The target is a universal stress protein from Laribacter: MMYRNILVPLDGSPAAERGLQEAIALAAALGSRIKLLHVIDPTVVYPMIAYIPREDLTLSGGHDKTLRDEAEALVARAEASAQAKGVATERLIVTRDVTTVADLIVEAAEQSNADMIVMGTHGRRGLDRLLMGSDAEMVLRNSRVPVLMVREAQS

The starting binder is a nanobody (VHH) of 123 residues: DVQLVESGGGLVQAGGSLRLSCAASGFTFSDHVMYWGRQAPGKGREWVSGISPDGSTTYYASSVKGRFTISRDNAKNTLYLQMNNLKPEDTALYYCATVLLVNPRLRLLMTYWGQGTQVTVSS

The two are predicted to dock like this:
Amino acid sequence: MMYRNILVPLDGSPAAERGLQEAIALAAALGSRIKLLHVIDPTVVYPMIAYIPREDLTLSGGHDKTLRDEAEALVARAEASAQAKGVATERLIVTRDVTTVADLIVEAAEQSNADMIVMGTHGRRGLDRLLMGSDAEMVLRNSRVPVLMVREAQS
Amino acid sequence: DVQLVESGGGLVQAGGSLRLSCAASGFTFSDHVMYWGRQAPGKGREWVSGISPDGSTTYYASSVKGRFTISRDNAKNTLYLQMNNLKPEDTALYYCATVLLVNPRLRLLMTYWGQGTQVTVSS
């Protein structure tokens, strides 16, 4: 009945990290489980983490391997954070093909029987009217379960 | 207007007890989960305890289990935290919180919390 199965999309951004920390706090207070979702998007030009060395992407010839390694590291850090608070987690790493990131998030929530999705908002310079990124807006529009939007903690 | 107003904090000697209250208004209290969190100076926010809407299920952080008891009175729209055998490391700003549906058509949820009440446990 309550929010027992929480889906948390991760992308390495500050907004996603705020969402993760709020989901961990809520799950710990409610005894909930968290499904950690990361969508690898090979069509995105910039790296998932701003400090990914470009030479690693070039020299390896394996753009996919670098993206997968960073995805694994991102999810592992999130798992450790949740486990430190006694919150049970599962991971799901998927690679985007023709489906949008937002659609993959909604599909993952349905397939995992999630009863809540937790996402962070973008809040920066002139973004008060842009509280959500495009993926968050599409998830909110299309989700069949409640979406908790976590605001930036500032005045 | 949603409001959560905590009270009952104060200065207490180690080993002592305090009872915190959280008066809720502006939403249907009995339909919502409630929880207590705390934040010590210079530390991140820490969850303490949670309780289901009907009060039938309670959860506790390992650091407070056996010492703290969460409860609610749905007739009075009030959440409680009974804190026994208090320790200096329990010193923190204690706040109650809930998750509310702010736009039912979009199924949009947001977290609300109160201003908190200070608990200080001296040696």
């Amino acid at each position: 009945m309550m929010y027992r199965n929480i889906l948390v999309p991760l992308d390495g951004s500050p907004a996603a990290e705020r969402g993760l920390q709020e989901a961990i706090a809520l799950a710990a207070a409610l005894g909930s489980r968290i499904k950690l979702l990361h969508v690898i998007d090979p069509t995105v030009v910039y790296p998932m983490i701003a400090y990914i060395p470009r030479e690693d992407l070039t020299l390896s010839g394996g753009h996919d391997k670098t993206l997968r390694d960073e995805a694994e590291a991102l999810v592992a850090r999130a798992e450790a954070s949740a486990q430190a608070k006694g919150v049970a987690t599962e991971r799901l790493i998927v690679t985007r093909d023709v489906t949008t990131v937002a659609d993959l998030i909604v599909e993952a929530a349905e397939q995992s029987n999630a009863d809540m999705i937790v996402m962070g908002t973008h809040g920066r310079r002139g973004l008060d009217r842009l509280l959500m990124g495009s993926d968050a807006e599409m998830v909110l529009r299309n989700s069949r379960v409640p979406v908790l939007m976590v605001r930036e903690a500032q005045s | 207007d949603v409001q959560l107003v905590e009270s009952g904090g104060g200065l207490v000697q180690a080993g002592g007890s305090l009872r915190l209250s959280c008066a809720a208004s502006g939403f249907t209290f009995s339909d919502h989960v409630m929880y207590w969190g705390r934040q010590a100076p210079g530390k991140g926010r820490e969850w303490v305890s949670g309780i289901s809407p009907d009060g039938s299920t309670t959860y506790y952080a390992s650091s407070v289990k056996g010492r703290f008891t969460i409860s609610r009175d749905n007739a009075k729209n009030t959440l409680y935290l009974q804190m026994n055998n208090l320790k200096p490391e329990d010193t923190a700003l204690y706040y109650c919180a809930t998750v509310l549906l702010v736009n039912p058509r979009l199924r949009l949820l947001m977290t609300y919390w109160g201003q908190g009440t200070q608990v200080t446990v001296s040696s």

The site spans a target helix, bearing Glu22, Leu26, Ala29 and Leu30, and a hydrophobic target strand from Val147 to Met149, flanked by Arg144 and Arg151. The binder's CDR3 pairs with the strand through backbone hydrogen bonds, while CDR1, CDR2 and framework Trp47 help cover the helix.

Numbering is sequential along each chain rather than by an antibody scheme, and residues belong to the binder unless assigned to the target. Every structure and effect on binding here is computed, not measured. Each step modifies the parent, the best design so far.

## Step 1: V99D and T111E

This pair is predicted to be severely damaging. In the parent, Val99 rests against target Leu26 and Thr111 hydrogen-bonds to target Glu22. The variant cannot be placed reliably. Plausibly, one new carboxylate is poorly accommodated beside a leucine, and the other is repelled by a glutamate.

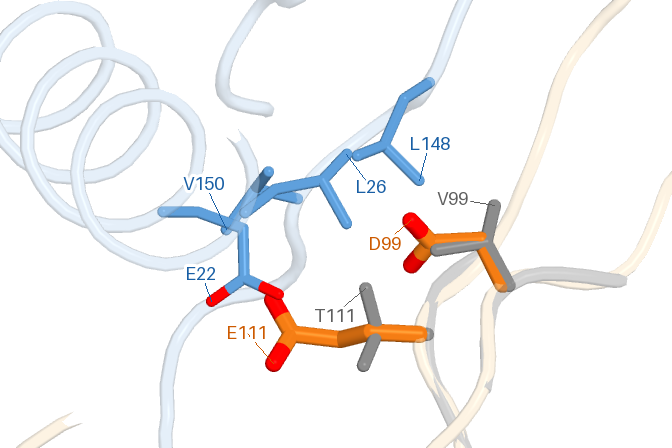
V99D and T111E overlaid on the parent's pose, with old side chains gray, new ones orange and target residues, including Glu22 and Leu26, blue. The close-ups each come from a single predicted structure, whose polar contacts are dashed; only those that persist from model to model count as bonds in the text.

## Step 2: Y35W and L109F

The prediction for these replacements is strongly damaging. Tyr35 normally touches target Leu26 and Ala29, while Leu109 sits among target Tyr3, Pro146 and Leu148 and bonds to the strand's backbone. No dependable binding mode emerges, suggesting that at least one position lacks room for a larger side chain.

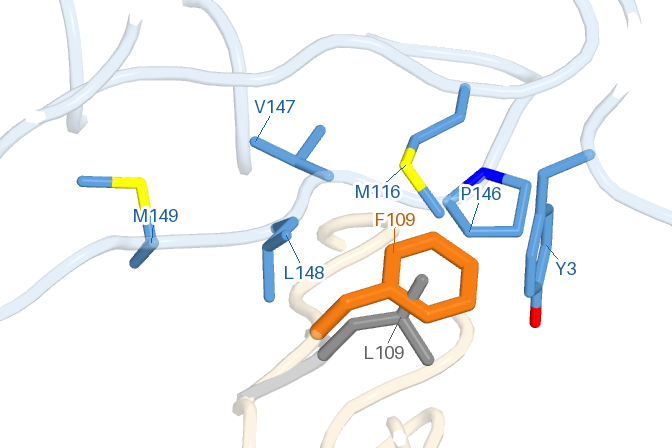
L109F overlaid on the parent's pose, near target Tyr3, Pro146 and Leu148.

## Step 3: M110E and T111I

Together these are predicted to be advantageous, and the variant becomes the parent. Where Met110 merely lay against target Arg151, Glu110 forms a salt bridge with it. Ile111 trades threonine's hydrogen bond to target Glu22 for a packing contact. The binder also shifts, bringing Val33 to target Leu26 and Tyr35 to target Ala25, while Tyr59 leaves target Leu30. Charge pairing is an appealing explanation, though neither replacement is tested alone.

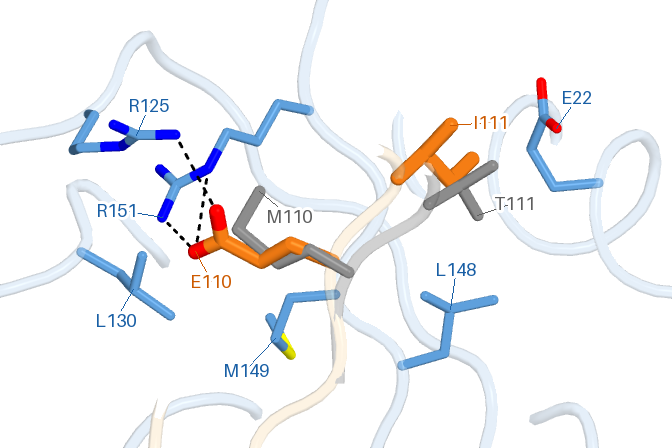
M110E and T111I with target Glu22, Leu148 and Arg151.

## Step 4: L108G and E110Q

A heavily damaging effect is predicted. The parent's Leu108 occupies a hydrophobic patch of target Leu130, Leu140 and Met149. Glycine has no side chain to fill it, and neutral glutamine cannot keep the salt bridge to target Arg151. Either loss could explain why the variant's placement is uncertain.

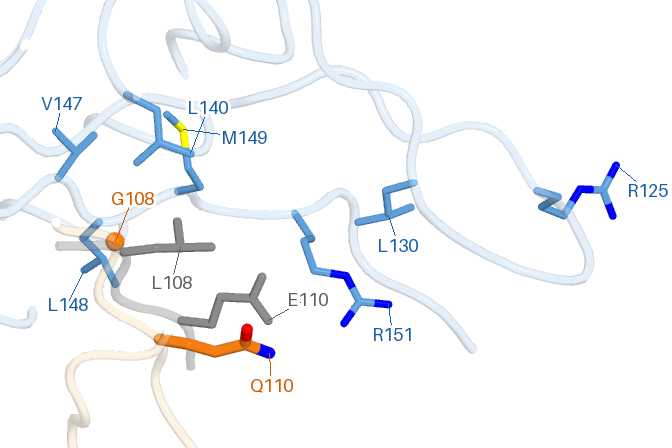
L108G and E110Q with target Leu130, Leu140, Met149 and Arg151.

## Step 5: R107Y and L109V

This combination is predicted to be very damaging. Tyr107 still touches target Arg144 and Val145, but lacks arginine's hydrogen bonds to the backbone of target Ser143 and Arg144. The shorter Val109 loses target Met116 and the backbone bond to target Met149, and the binder moves on the helix. Weakened strand pairing may contribute to the result.

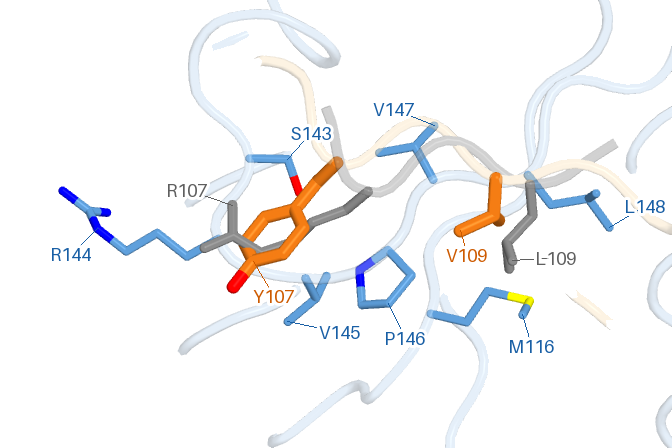
R107Y and L109V beside target Met116 and Ser143 through Leu148.

## Step 6: E110Q and I111E

Making both replacements is expected to be highly damaging. The parent pairs Glu110 with target Arg151 and sets Ile111 against target Glu22; the variant yields no trustworthy arrangement. Net charge is unchanged, so the acid's location probably matters: it moves from a positive neighbour to a negative one.

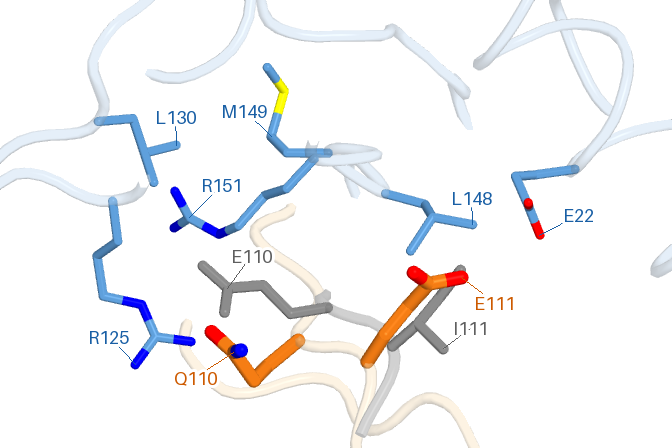
E110Q and I111E overlaid on the parent's pose, near target Glu22 and Arg151.

## Step 7: Y59L and R107I

The computed effect is severely damaging. In the parent, Tyr59 hydrogen-bonds to target Lys85, and Arg107 to the backbone of target Ser143 and Arg144. Neither aliphatic side chain can make such bonds, but without a reliable model of the variant the cause remains open.

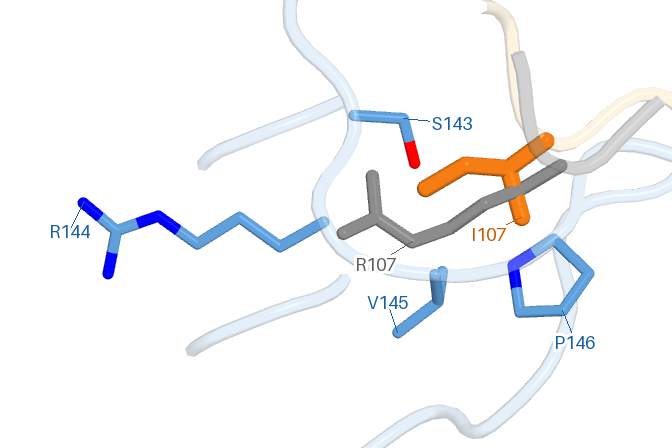
R107I beside target Ser143, Arg144, Val145 and Pro146.

## Step 8: Y59T and R107K

These replacements are predicted to be advantageous, and both are carried forward. Thr59 gives up target Lys85 and hydrogen-bonds to the backbone of target Ala29. As the binder shifts, Tyr35 and Trp47 also reach that alanine, though several helix contacts from step 3 disappear. Lys107 loses arginine's side-chain hydrogen bonds but still lies along target Arg144 and Val145 and pairs with target Val147. The lost bonds thus seem dispensable, and are unlikely to explain step 7 by themselves.

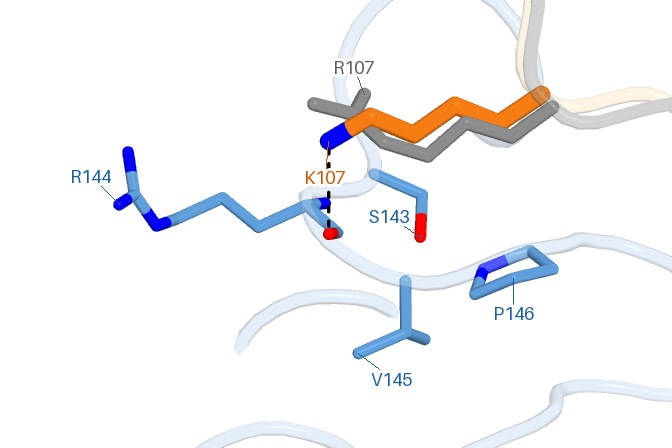
R107K with the target segment from Ser143 to Pro146.

## Step 9: L108Y and I111Y

The two tyrosines are predicted to be strongly damaging. Tyr108 keeps leucine's contacts with target Leu140 and Met149 and adds a hydrogen bond to target Arg151. Tyr111 retains target Leu148 but loses target Glu22. Meanwhile, Val99 leaves target Leu26, and Leu109 loses its backbone bond to target Met149. The new hydrogen bond apparently cannot offset the disturbance around it.

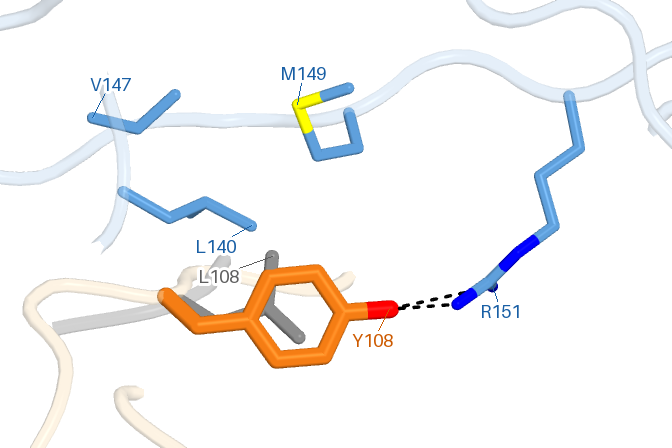
L108Y with target Leu140, Met149 and Arg151.

## Step 10: V99Y and L109V

Modelling finds this pair very damaging. The parent's Val99 meets target Leu26, and Leu109 nestles against target Tyr3, Met116 and the strand. The variant has no well-defined position, so crowding at 99 and underfilling at 109 are only possibilities.

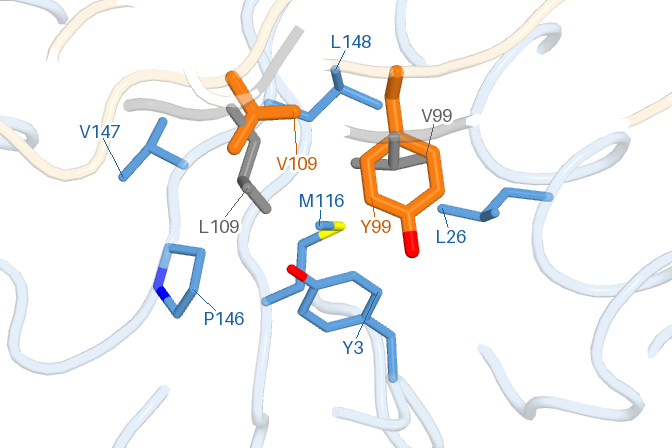
V99Y and L109V among target Tyr3, Leu26, Met116 and Leu148.

## Step 11: S52I and L108W

An advantageous effect is predicted, making this variant the parent. Ser52 had no consistent partner, whereas Ile52 reaches target Met2. Trp108 keeps target Leu140 and Met149 and extends to target Leu130, although Leu109 loses target Met116. Both replacements add hydrophobic contact, and either or both may supply the gain.

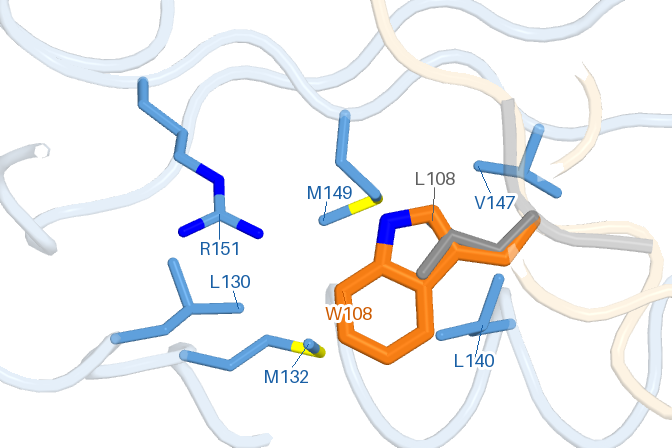
L108W with target Leu130, Leu140 and Met149.

## Step 12: L109Y and I111W

These aromatic replacements are predicted to be severely damaging. Leu109 and Ile111 both touch target Leu148 in the parent, where the backbone of Ile111 also bonds to target Arg125. No credible complex results, perhaps because large rings hold CDR3 away from the strand.

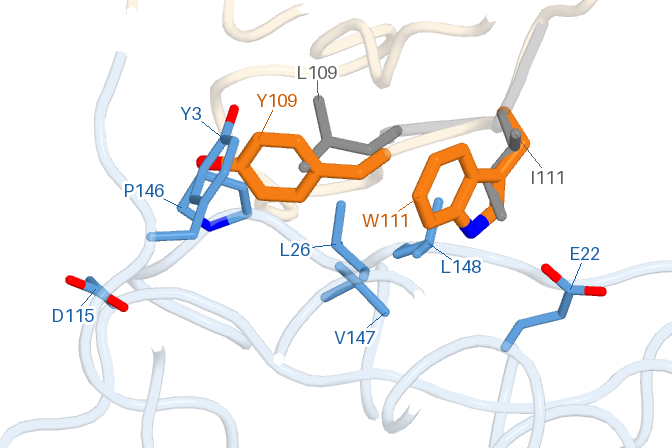
L109Y and I111W overlaid on the parent's pose, near target Tyr3, Glu22 and Leu148.

## Step 13: L106F and I111Y

The expected outcome is heavily damaging. Leu106 only grazes target Leu140 and Arg141, while Ile111 fits against target Glu22 and Leu148. The variant's geometry is unresolved. Steps 9 and 12 cast suspicion on an aromatic at 111, but Phe106 may also contribute.

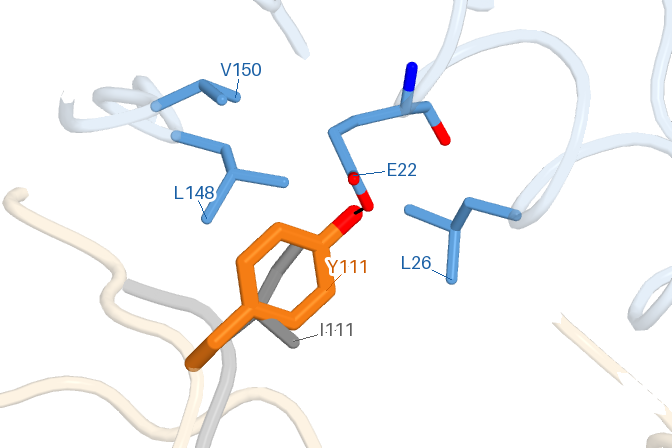
I111Y with target Glu22, Leu26 and Leu148.

## Step 14: D31Y and W108M

This pair is predicted to be damaging. Asp31 hardly reaches target Met1, whereas Tyr31 forms a backbone-to-backbone hydrogen bond with it. Met108 retains target Leu140 and Met149 but loses target Leu130, which supports the inference that tryptophan's broad coverage is useful.

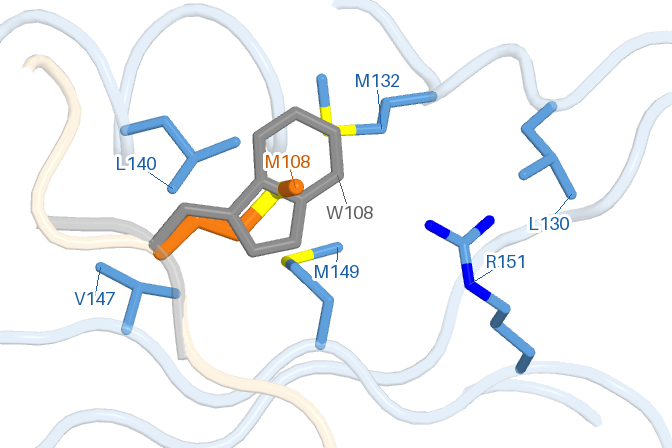
W108M with target Leu130, Leu140 and Met149.

## Step 15: D31F and V99Y

In combination, these are predicted to be highly damaging. Phe31 finds no lasting partner, while Tyr99 adds target Tyr3 and Leu148 to valine's contact with target Leu26. Along the helix, Val33 loses target Leu30, Trp47 loses target Ala28, and Tyr35 exchanges target Ala29 for target Leu30. The ring at 99 may gain its contacts at the expense of the surrounding fit.

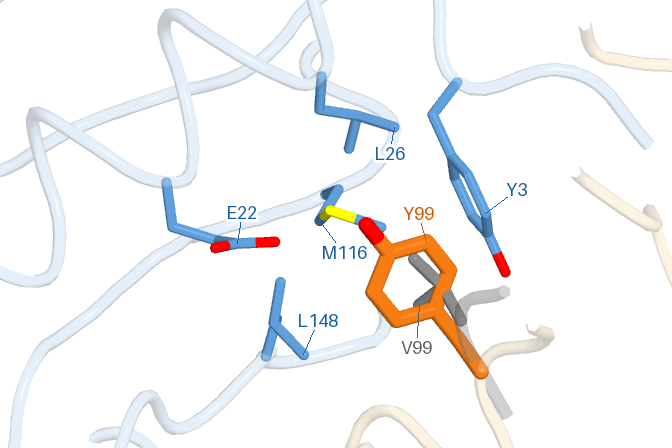
V99Y with target Tyr3, Leu26 and Leu148.

## The resulting design

The best design comes from step 11 and carries S52I, Y59T, R107K, L108W, M110E and T111I. Its predicted binding is far better than that of the start, with moderate confidence in the modelled interface.

Its sequence is: DVQLVESGGGLVQAGGSLRLSCAASGFTFSDHVMYWGRQAPGKGREWVSGIIPDGSTTTYASSVKGRFTISRDNAKNTLYLQMNNLKPEDTALYYCATVLLVNPRLKWLEIYWGQGTQVTVSS

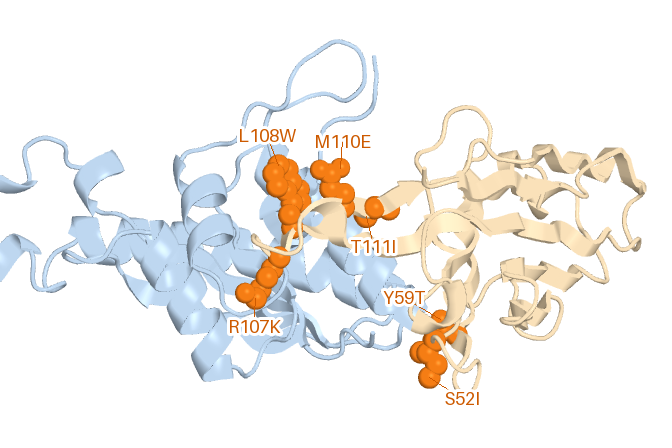
The whole final complex, with the target pale blue, the binder pale orange and side chains that differ from the start as orange spheres.

## What this target wants

The predictions favor a CDR3 whose backbone pairs with target Val147 and Met149 through positions 107 and 109. The preferred side chains are lysine at 107, a broad hydrophobic tryptophan at 108, leucine at 109, an acid at 110 facing target Arg151, and isoleucine at 111. Against the helix, they favor compact Val99 and hydrogen-bonding Thr59 alongside Val33, Tyr35 and Trp47, with hydrophobic Ile52 reaching target Met2.

They disfavor acids or aromatics at 99 and 111, valine or aromatics at 109, glycine at 108, and loss of the charge at 110. Because the replacements all come in pairs, each single-position preference remains an inference.